# Editing a two-helix minibinder against a CZB domain

A phenylalanine near the start of the target's chain offers its broad, greasy ring to both helices of a small binder. The target is a CZB domain-containing protein from Sulfurimonadaceae, and the binder is 65 residues long. Every structure and binding verdict here comes from computation, not from experiment.

Target sequence: MFKANGYKTVFRQEVHTEFASEKECRLGKWYDNGIGYEKFSKCPSYTKMAAPHKEVHESIKKAVECVEKGTCTQESQNVMTYFNQAEEASKHVIEILTQLLKEEKNLRHSL

Starting binder: DEITRDMSRISDNFRRPIFKIKKLIDRVLKRKNGGGVSEEEEEFEEAVEEAEELEEAMFEVMALQ

A model of the two together, with the target as the first chain:
Amino acid sequence: MFKANGYKTVFRQEVHTEFASEKECRLGKWYDNGIGYEKFSKCPSYTKMAAPHKEVHESIKKAVECVEKGTCTQESQNVMTYFNQAEEASKHVIEILTQLLKEEKNLRHSL
Amino acid sequence: DEITRDMSRISDNFRRPIFKIKKLIDRVLKRKNGGGVSEEEEEFEEAVEEAEELEEAMFEVMALQ
């Protein structure tokens, strides 16, 4: 889970060098070449996932920047704001995933 | 309906572990020496594990359809 690595990095105050890109995380693999692509790529809402998925990654990336700088205590409100932004984007991803389930079912029944 | 009900349940169930994660991080960031104590670290790892299990359940729902 990509967000988990971000949360762990800040909680532990450990500089990490490996964060999966949005294409390399589990959702990204599912979306680009996995079951997600195969089952849902024809759904109207499929391409809508890219923006909130990217926002999750970018918000988490920003949140963890303070660890390398050693400024997390001083930036604590900013860090929490970035984590909250990531969680709102994650909710948006889940809403789109739910919509894809509905759309895929409708496409199966329209034939 | 059954499918969307499962996703709604999973989405709602994220609230608890995410709240704990944010609370524990906020507490650690307000502490001058940084880092957590052993009990907070265990509570944090449990919350992260719970969130990861919910993510797995979400992908399983998507795969079954």

That ring belongs to target Phe11, which joins Tyr7 in an aromatic patch covered by binder Ile25 and Phe44. Nearby, binder Leu29 nestles against target Val10 and Val79. At the other end of the interface, binder Met58, Phe59 and Met62 cover a surface that includes target Trp30 and Leu97.

All edits are to the binder. Each trial is built on the running best and compared with it, beginning with the starting design.

## Trial 1: Asparagine in place of Phe14, phenylalanine in place of Leu24

Predicted affinity is far lower. On the first helix, Phe14 rests against target Ile94, whereas the small, polar asparagine finds no stable partner. Phe24 meets target Phe11 more fully than leucine does. Lost hydrophobic cover may explain the drop, but neither edit is tested alone.

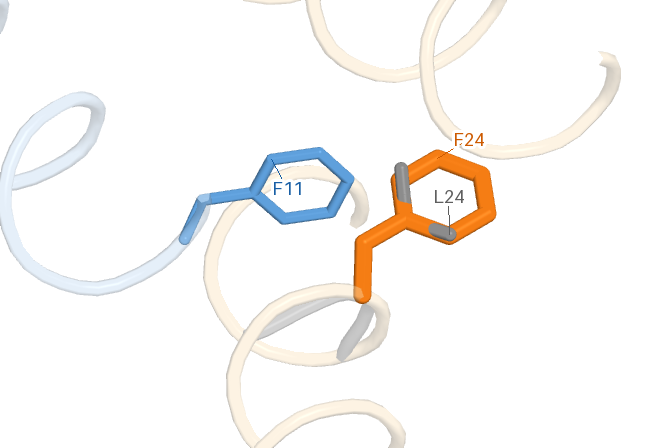
Phenylalanine in place of Leu24 beside target Phe11, with the old side chain gray, the new one orange and target residues blue. In every panel, a dashed line is a polar contact in that particular model; the text goes by what most predictions agree on, which may be fewer bonds.

## Trial 2: Histidine in place of Thr4, threonine in place of Lys22, serine in place of Leu29

The predicted effect is strongly negative, and the binder can no longer be placed reliably. Beforehand, Thr4 touches target Thr98, Lys22 hydrogen-bonds to target Asn84, and Leu29 sits among target Val10, Cys72, Ser76 and Val79. Serine is plausibly too small and polar for that niche.

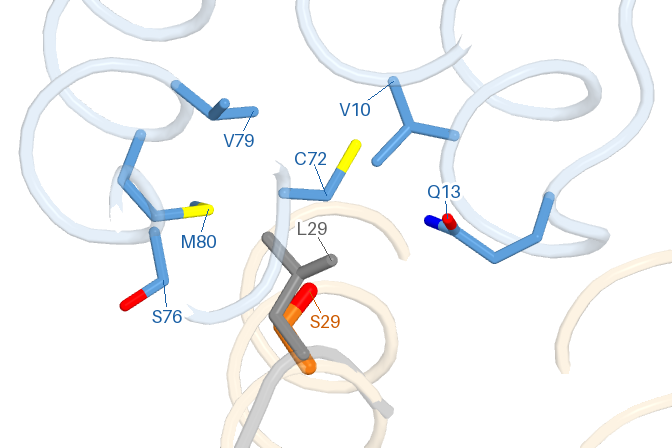
Serine in place of Leu29, near target Val10, Cys72, Ser76 and Val79.

## Trial 3: Isoleucine in place of Val48, aspartate in place of Glu56

This pair on the second helix is predicted to be helpful, and the variant becomes the running best. Valine only grazes target Ala4 and Lys8, while isoleucine, one carbon larger, settles against target Ala4 and Tyr7. Aspartate keeps the salt bridge to target Arg26, so fuller packing seems the likelier source of the gain.

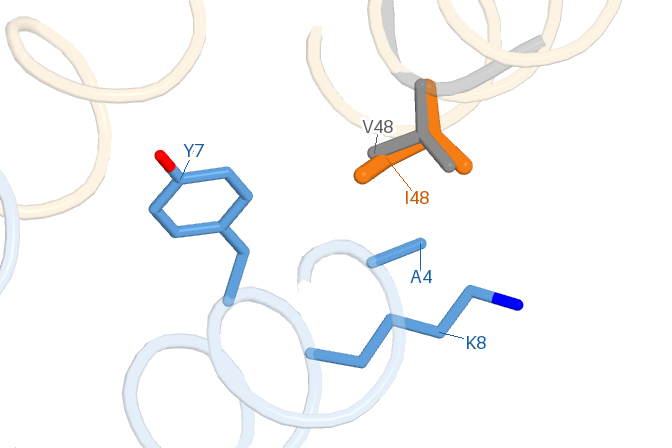
Isoleucine in place of Val48, with target Ala4, Tyr7 and Lys8.

## Trial 4: Glutamate in place of Asp26, alanine in place of Leu29, arginine in place of Met58

The variant is far inferior by the score, with no trustworthy bound arrangement. Alanine removes most of Leu29's bulk, and arginine brings charge to where Met58 lies against the target's hydrophobic Ile94 and Leu97. Either could be costly. Asp26 has only a glancing contact with target Met80 to lose.

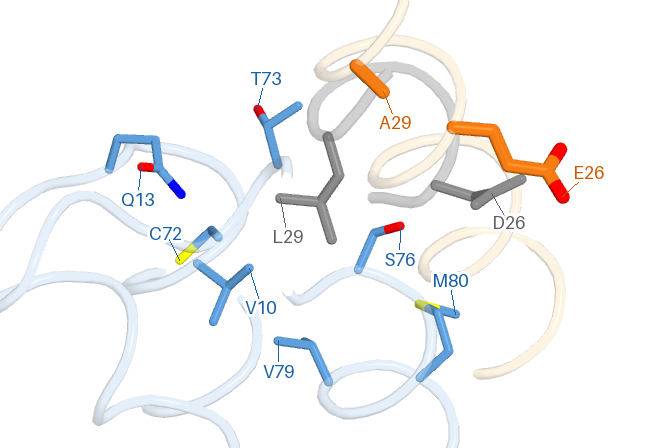
Alanine in place of Leu29 and glutamate in place of Asp26, overlaid on the earlier design's pose near target Val10, Val79 and Met80.

## Trial 5: Leucine in place of Lys22, aspartate in place of Glu45, tyrosine in place of Phe59

Predicted affinity is higher, and all three edits join the running best. Leu22 trades lysine's hydrogen bond to target Asn84 for wider nonpolar contact, spanning target Tyr7, Met80 and Phe83. Tyr59 keeps a ring against target Arg26, Leu27 and Trp30 and adds a hydrogen bond to that leucine's backbone. Asp45 preserves the salt bridge to target Arg12. The credit cannot be divided among them.

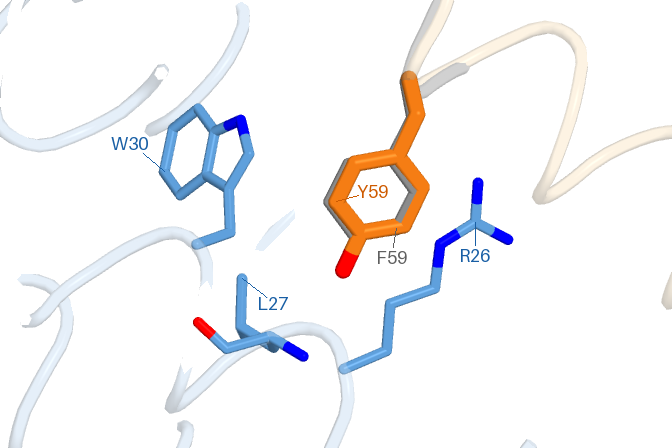
Tyrosine in place of Phe59, with target Arg26, Leu27 and Trp30.

## Trial 6: Asparagine in place of Asp26, arginine in place of Lys30

These edits are predicted to be harmless, but bring no gain and are not kept. Asparagine leans on target Met80 as aspartate does, and neither side chain at position 30 holds a lasting contact.

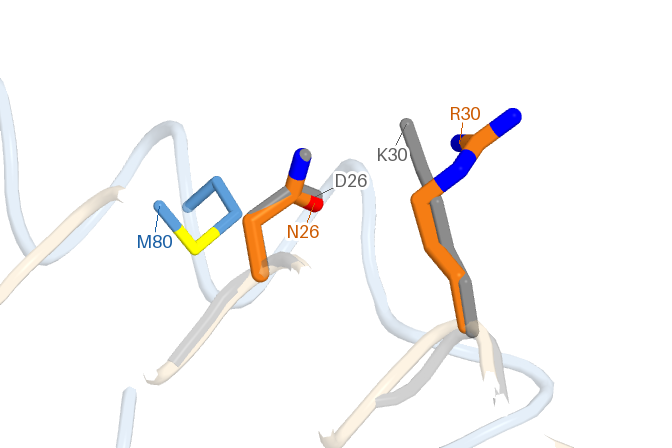
Asparagine in place of Asp26 and arginine in place of Lys30, with target Met80.

## Trial 7: Valine in place of Ile21, isoleucine in place of Leu22, arginine in place of Glu41

The combination is predicted to be very harmful. Val21 still reaches target Tyr7, but Ile22 merely brushes target Tyr7 and Met80 and loses Phe83. Branching close to the backbone may fit poorly here. Arg41 also puts a positive charge beside target Arg12.

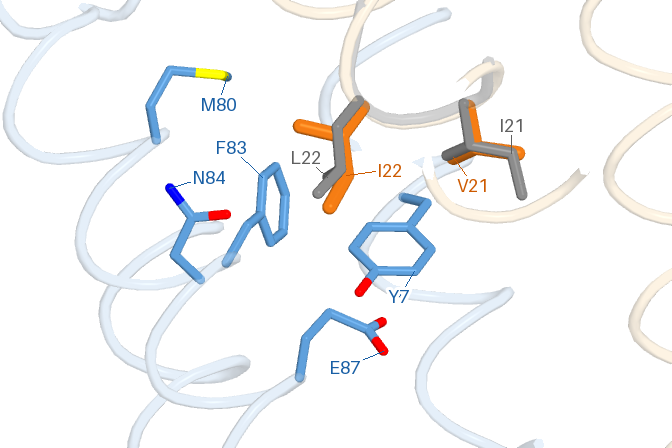
Isoleucine in place of Leu22 and valine in place of Ile21, near target Tyr7, Met80 and Phe83.

## Trial 8: Valine in place of both Thr4 and Glu55, leucine in place of Met62

Here the predicted effect is negative. Val4 loses threonine's contact with target Thr98, and Val55 largely withdraws from target Met1. Leu62 keeps methionine's hydrophobic partners but lacks its backbone hydrogen bond to target Lys39. Several small losses may add up.

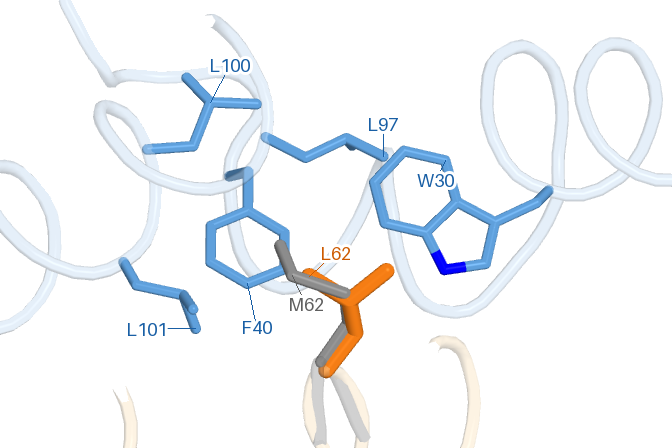
Leucine in place of Met62, among target Trp30, Phe40, Leu97 and Leu101.

## Trial 9: Valine in place of Ile3, glycine in place of Asp26

Predicted affinity hardly moves, so the running best stands. The shorter valine still meets target Leu101. Glycine nearly lets go of target Met80, but binder Leu29 picks up that contact, perhaps compensating.

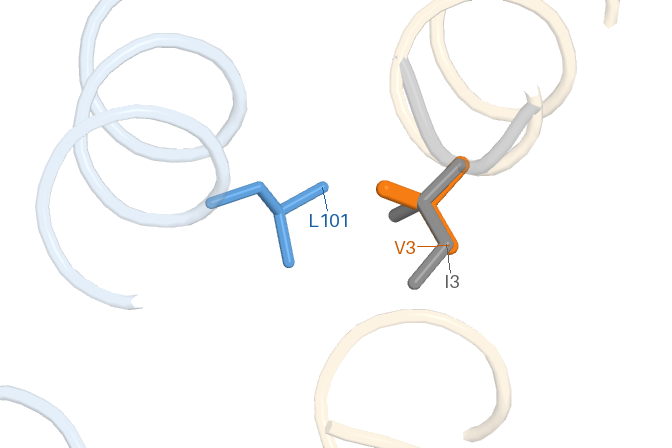
Valine in place of Ile3, beside target Leu101.

## Trial 10: Tryptophan in place of Phe44, leucine in place of Glu52, histidine in place of Leu64

By the score, this variant is about level with the running best and is set aside. Tryptophan's larger ring covers the same target residues as phenylalanine: Tyr7, Lys8 and Phe11. Position 52 stays on target Met1, and position 64 still only skims target Lys39.

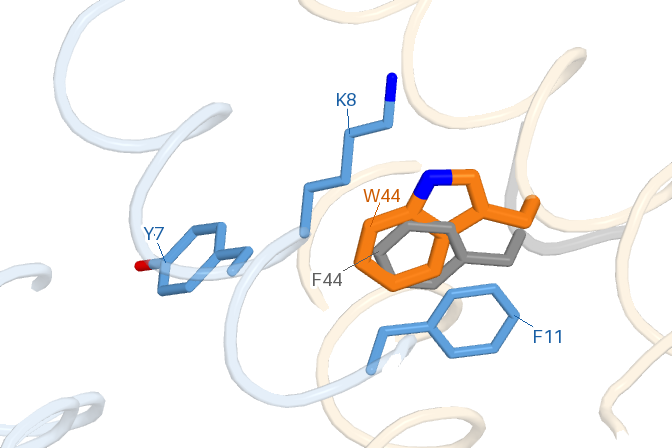
Tryptophan in place of Phe44, with target Tyr7, Lys8 and Phe11.

## Trial 11: Arginine in place of Glu41, aspartate in place of Glu55, glutamate in place of Ala63

The predicted effect is neutral, and nothing carries forward. Glu63 adds a hydrogen bond to target Trp30 and contact with target Ile35, while Asp55 remains on target Met1. Possibly offsetting this, Arg41 approaches the like-charged target Arg12, and binder Asp1 loses its salt bridge to target Lys105.

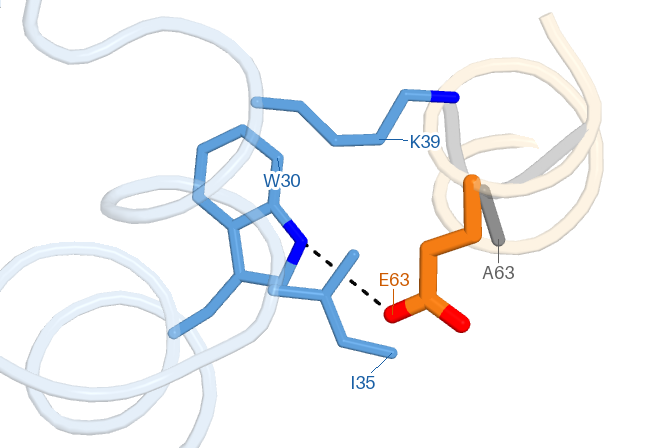
Glutamate in place of Ala63, with target Trp30, Ile35 and Lys39.

## Trial 12: Arginine in place of Gly35, serine in place of Glu41

This pair is predicted to be harmless, leaving the running best unchanged. Position 35, in the binder's loop, has no settled partner before or after. Serine gives up most of glutamate's contact with target Phe11, suggesting that this particular contact is dispensable.

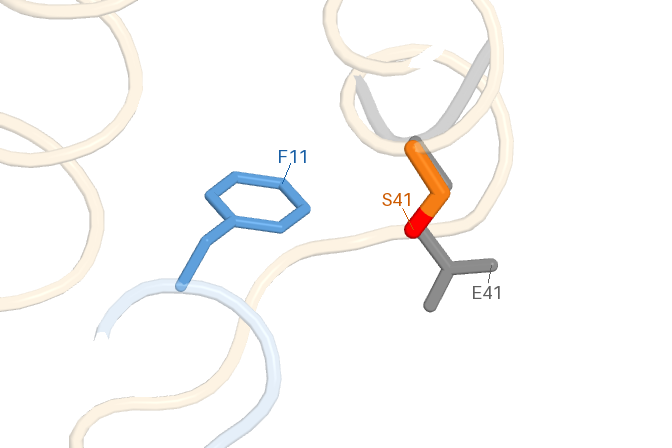
Serine in place of Glu41, beside target Phe11.

## Trial 13: Tyrosine in place of both Ile48 and Glu52, glutamate in place of Tyr59

Predicted affinity is much lower. Glu59 forms a salt bridge with target Arg26 but surrenders the ring's contacts with target Leu27 and Trp30. Tyr48 hydrogen-bonds to target Asn5 but leaves target Tyr7, while Tyr52 stays on target Met1. The new polar bonds apparently cannot repay the lost packing.

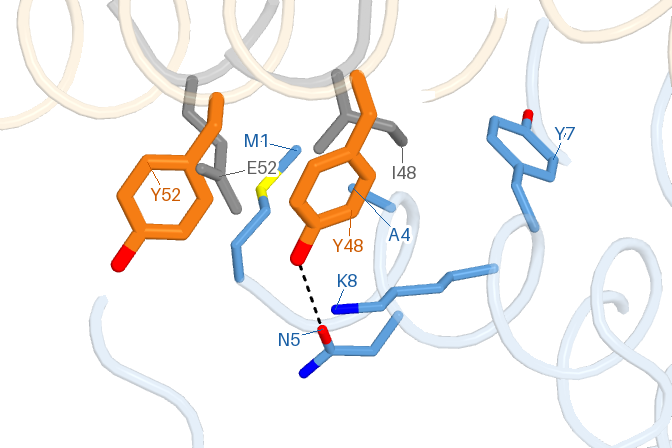
Tyrosine in place of Ile48 and Glu52, near target Met1, Ala4, Asn5 and Tyr7.

## Trial 14: Alanine in place of Val28, arginine in place of Lys30

Little changes by the score, and neither edit is adopted. Even alanine reaches target Phe11 from position 28, so valine's extra bulk seems unnecessary. Position 30 again has no regular partner.

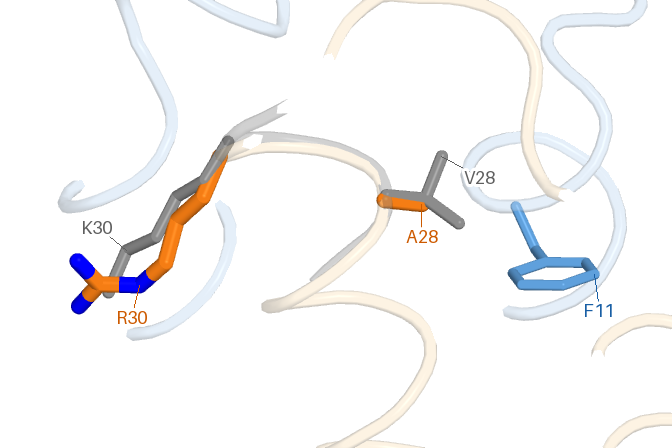
Alanine in place of Val28 and arginine in place of Lys30, with target Phe11.

## Trial 15: Tryptophan in place of Ser11, histidine in place of Ile48, isoleucine in place of Leu64

The result is inferior by the score. Trp11 gains packing against target Lys91 and Ile94, as does Ile64 around target Trp30. However, His48 loses target Tyr7 while bonding to the backbone of target Ala4, and binder Phe14 slips off target Ile94. A polar ring may suit position 48 poorly.

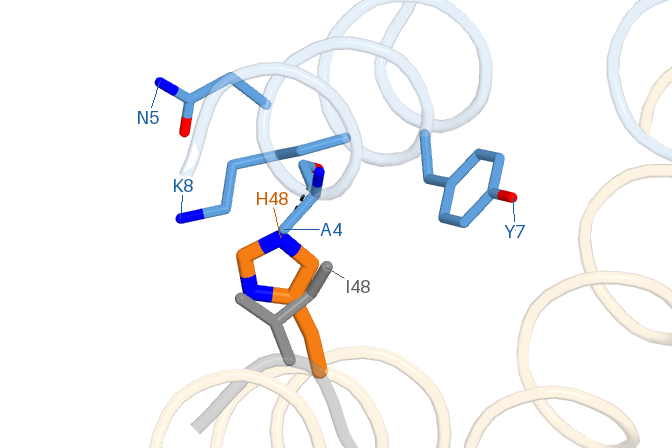
Histidine in place of Ile48, with target Ala4, Asn5, Tyr7 and Lys8.

## Trial 16: Isoleucine in place of Val28, methionine in place of Leu29, glycine in place of Leu64

Together these are predicted to be harmless, and the running best holds. Methionine, long and hydrophobic, keeps all of Leu29's partners and adds target Met80. Ile28 remains against target Phe11, and position 64 stays at the fringe of the interface.

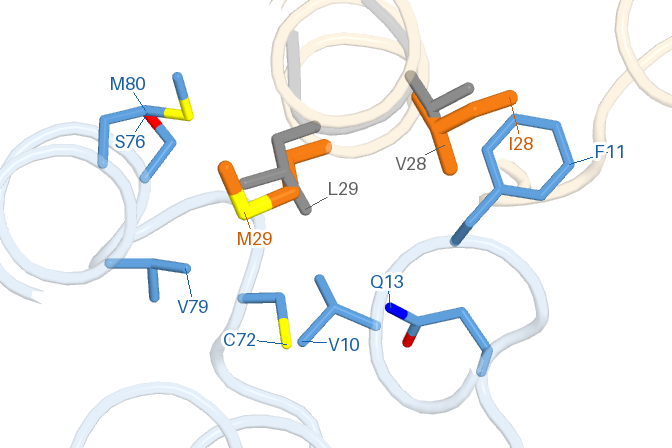
Methionine in place of Leu29 and isoleucine in place of Val28, near target Val10, Phe11 and Met80.

## Trial 17: Phenylalanine in place of Met7, leucine in place of Met62

Predicted affinity is about the same, so the edits are dropped. Phe7 adds target Leu97 to its neighbors, and Leu62 retains target Trp30, Phe40, Leu97 and Leu101. Binder Thr4 and Phe14 lose their packing, which may cancel any gain.

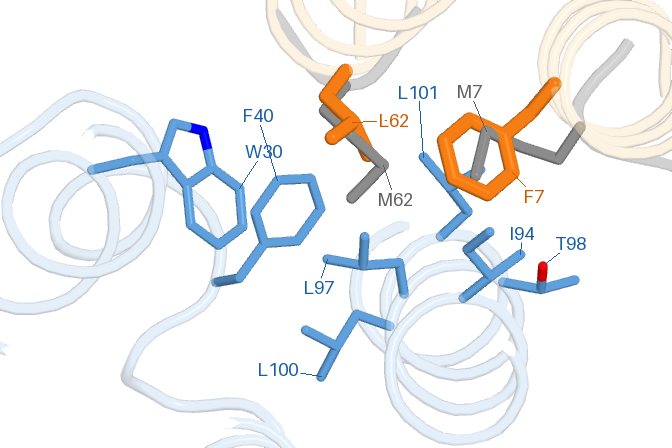
Leucine in place of Met62 and phenylalanine in place of Met7, near target Trp30, Leu97 and Leu101.

## Trial 18: Isoleucine in place of Leu24, glutamate in place of both Asp26 and Asp45

The predicted effect is negligible, and the running best stays. Ile24 makes fuller contact with target Phe11 as binder Ile25 leaves it. Despite their extra length, Glu26 still touches target Met80 and Glu45 still pairs with target Arg12.

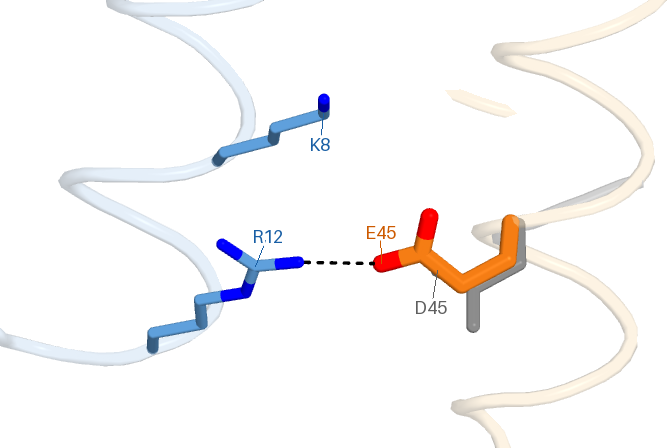
Glutamate in place of Asp45, with target Lys8 and Arg12.

## The overall best design

The design from trial 5 is the overall best, with far higher predicted affinity than the start. Its new residues are Leu22, Asp45, Ile48, Asp56 and Tyr59.

Final binder: DEITRDMSRISDNFRRPIFKILKLIDRVLKRKNGGGVSEEEEEFDEAIEEAEELEDAMYEVMALQ

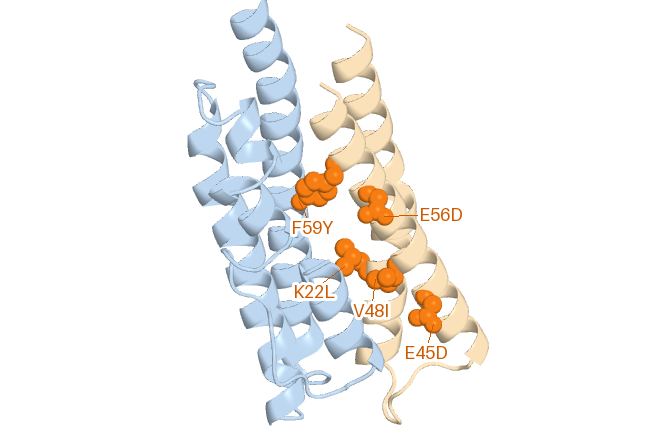
The whole final complex, with the target pale blue, the binder pale orange and side chains that differ from the start as orange spheres.

## What this target wants from a binder

The predictions favor well-fitted hydrophobic side chains along both binder helices, though grouped edits make each positional lesson an inference. Around target Tyr7, they favor leucine at binder position 22 and isoleucine at 48, alongside binder Ile25 and an aromatic ring at 44. The niche by target Val10 and Val79 suits leucine or methionine at binder position 29.

Near target Trp30 and Leu97, the favored binder has methionine at 58, tyrosine at 59, and methionine or possibly leucine at 62. Acidic side chains at binder positions 45 and 56 pair with target Arg12 and Arg26. Binder positions 26, 28 and 30 appear forgiving.

The predictions argue against small residues at binder position 29, threonine or isoleucine at 22, polar rings at 48, arginine at 58, glutamate at 59 and perhaps asparagine at 14. They favor a new hydrogen bond when the packing around it survives, as it does with binder Tyr59.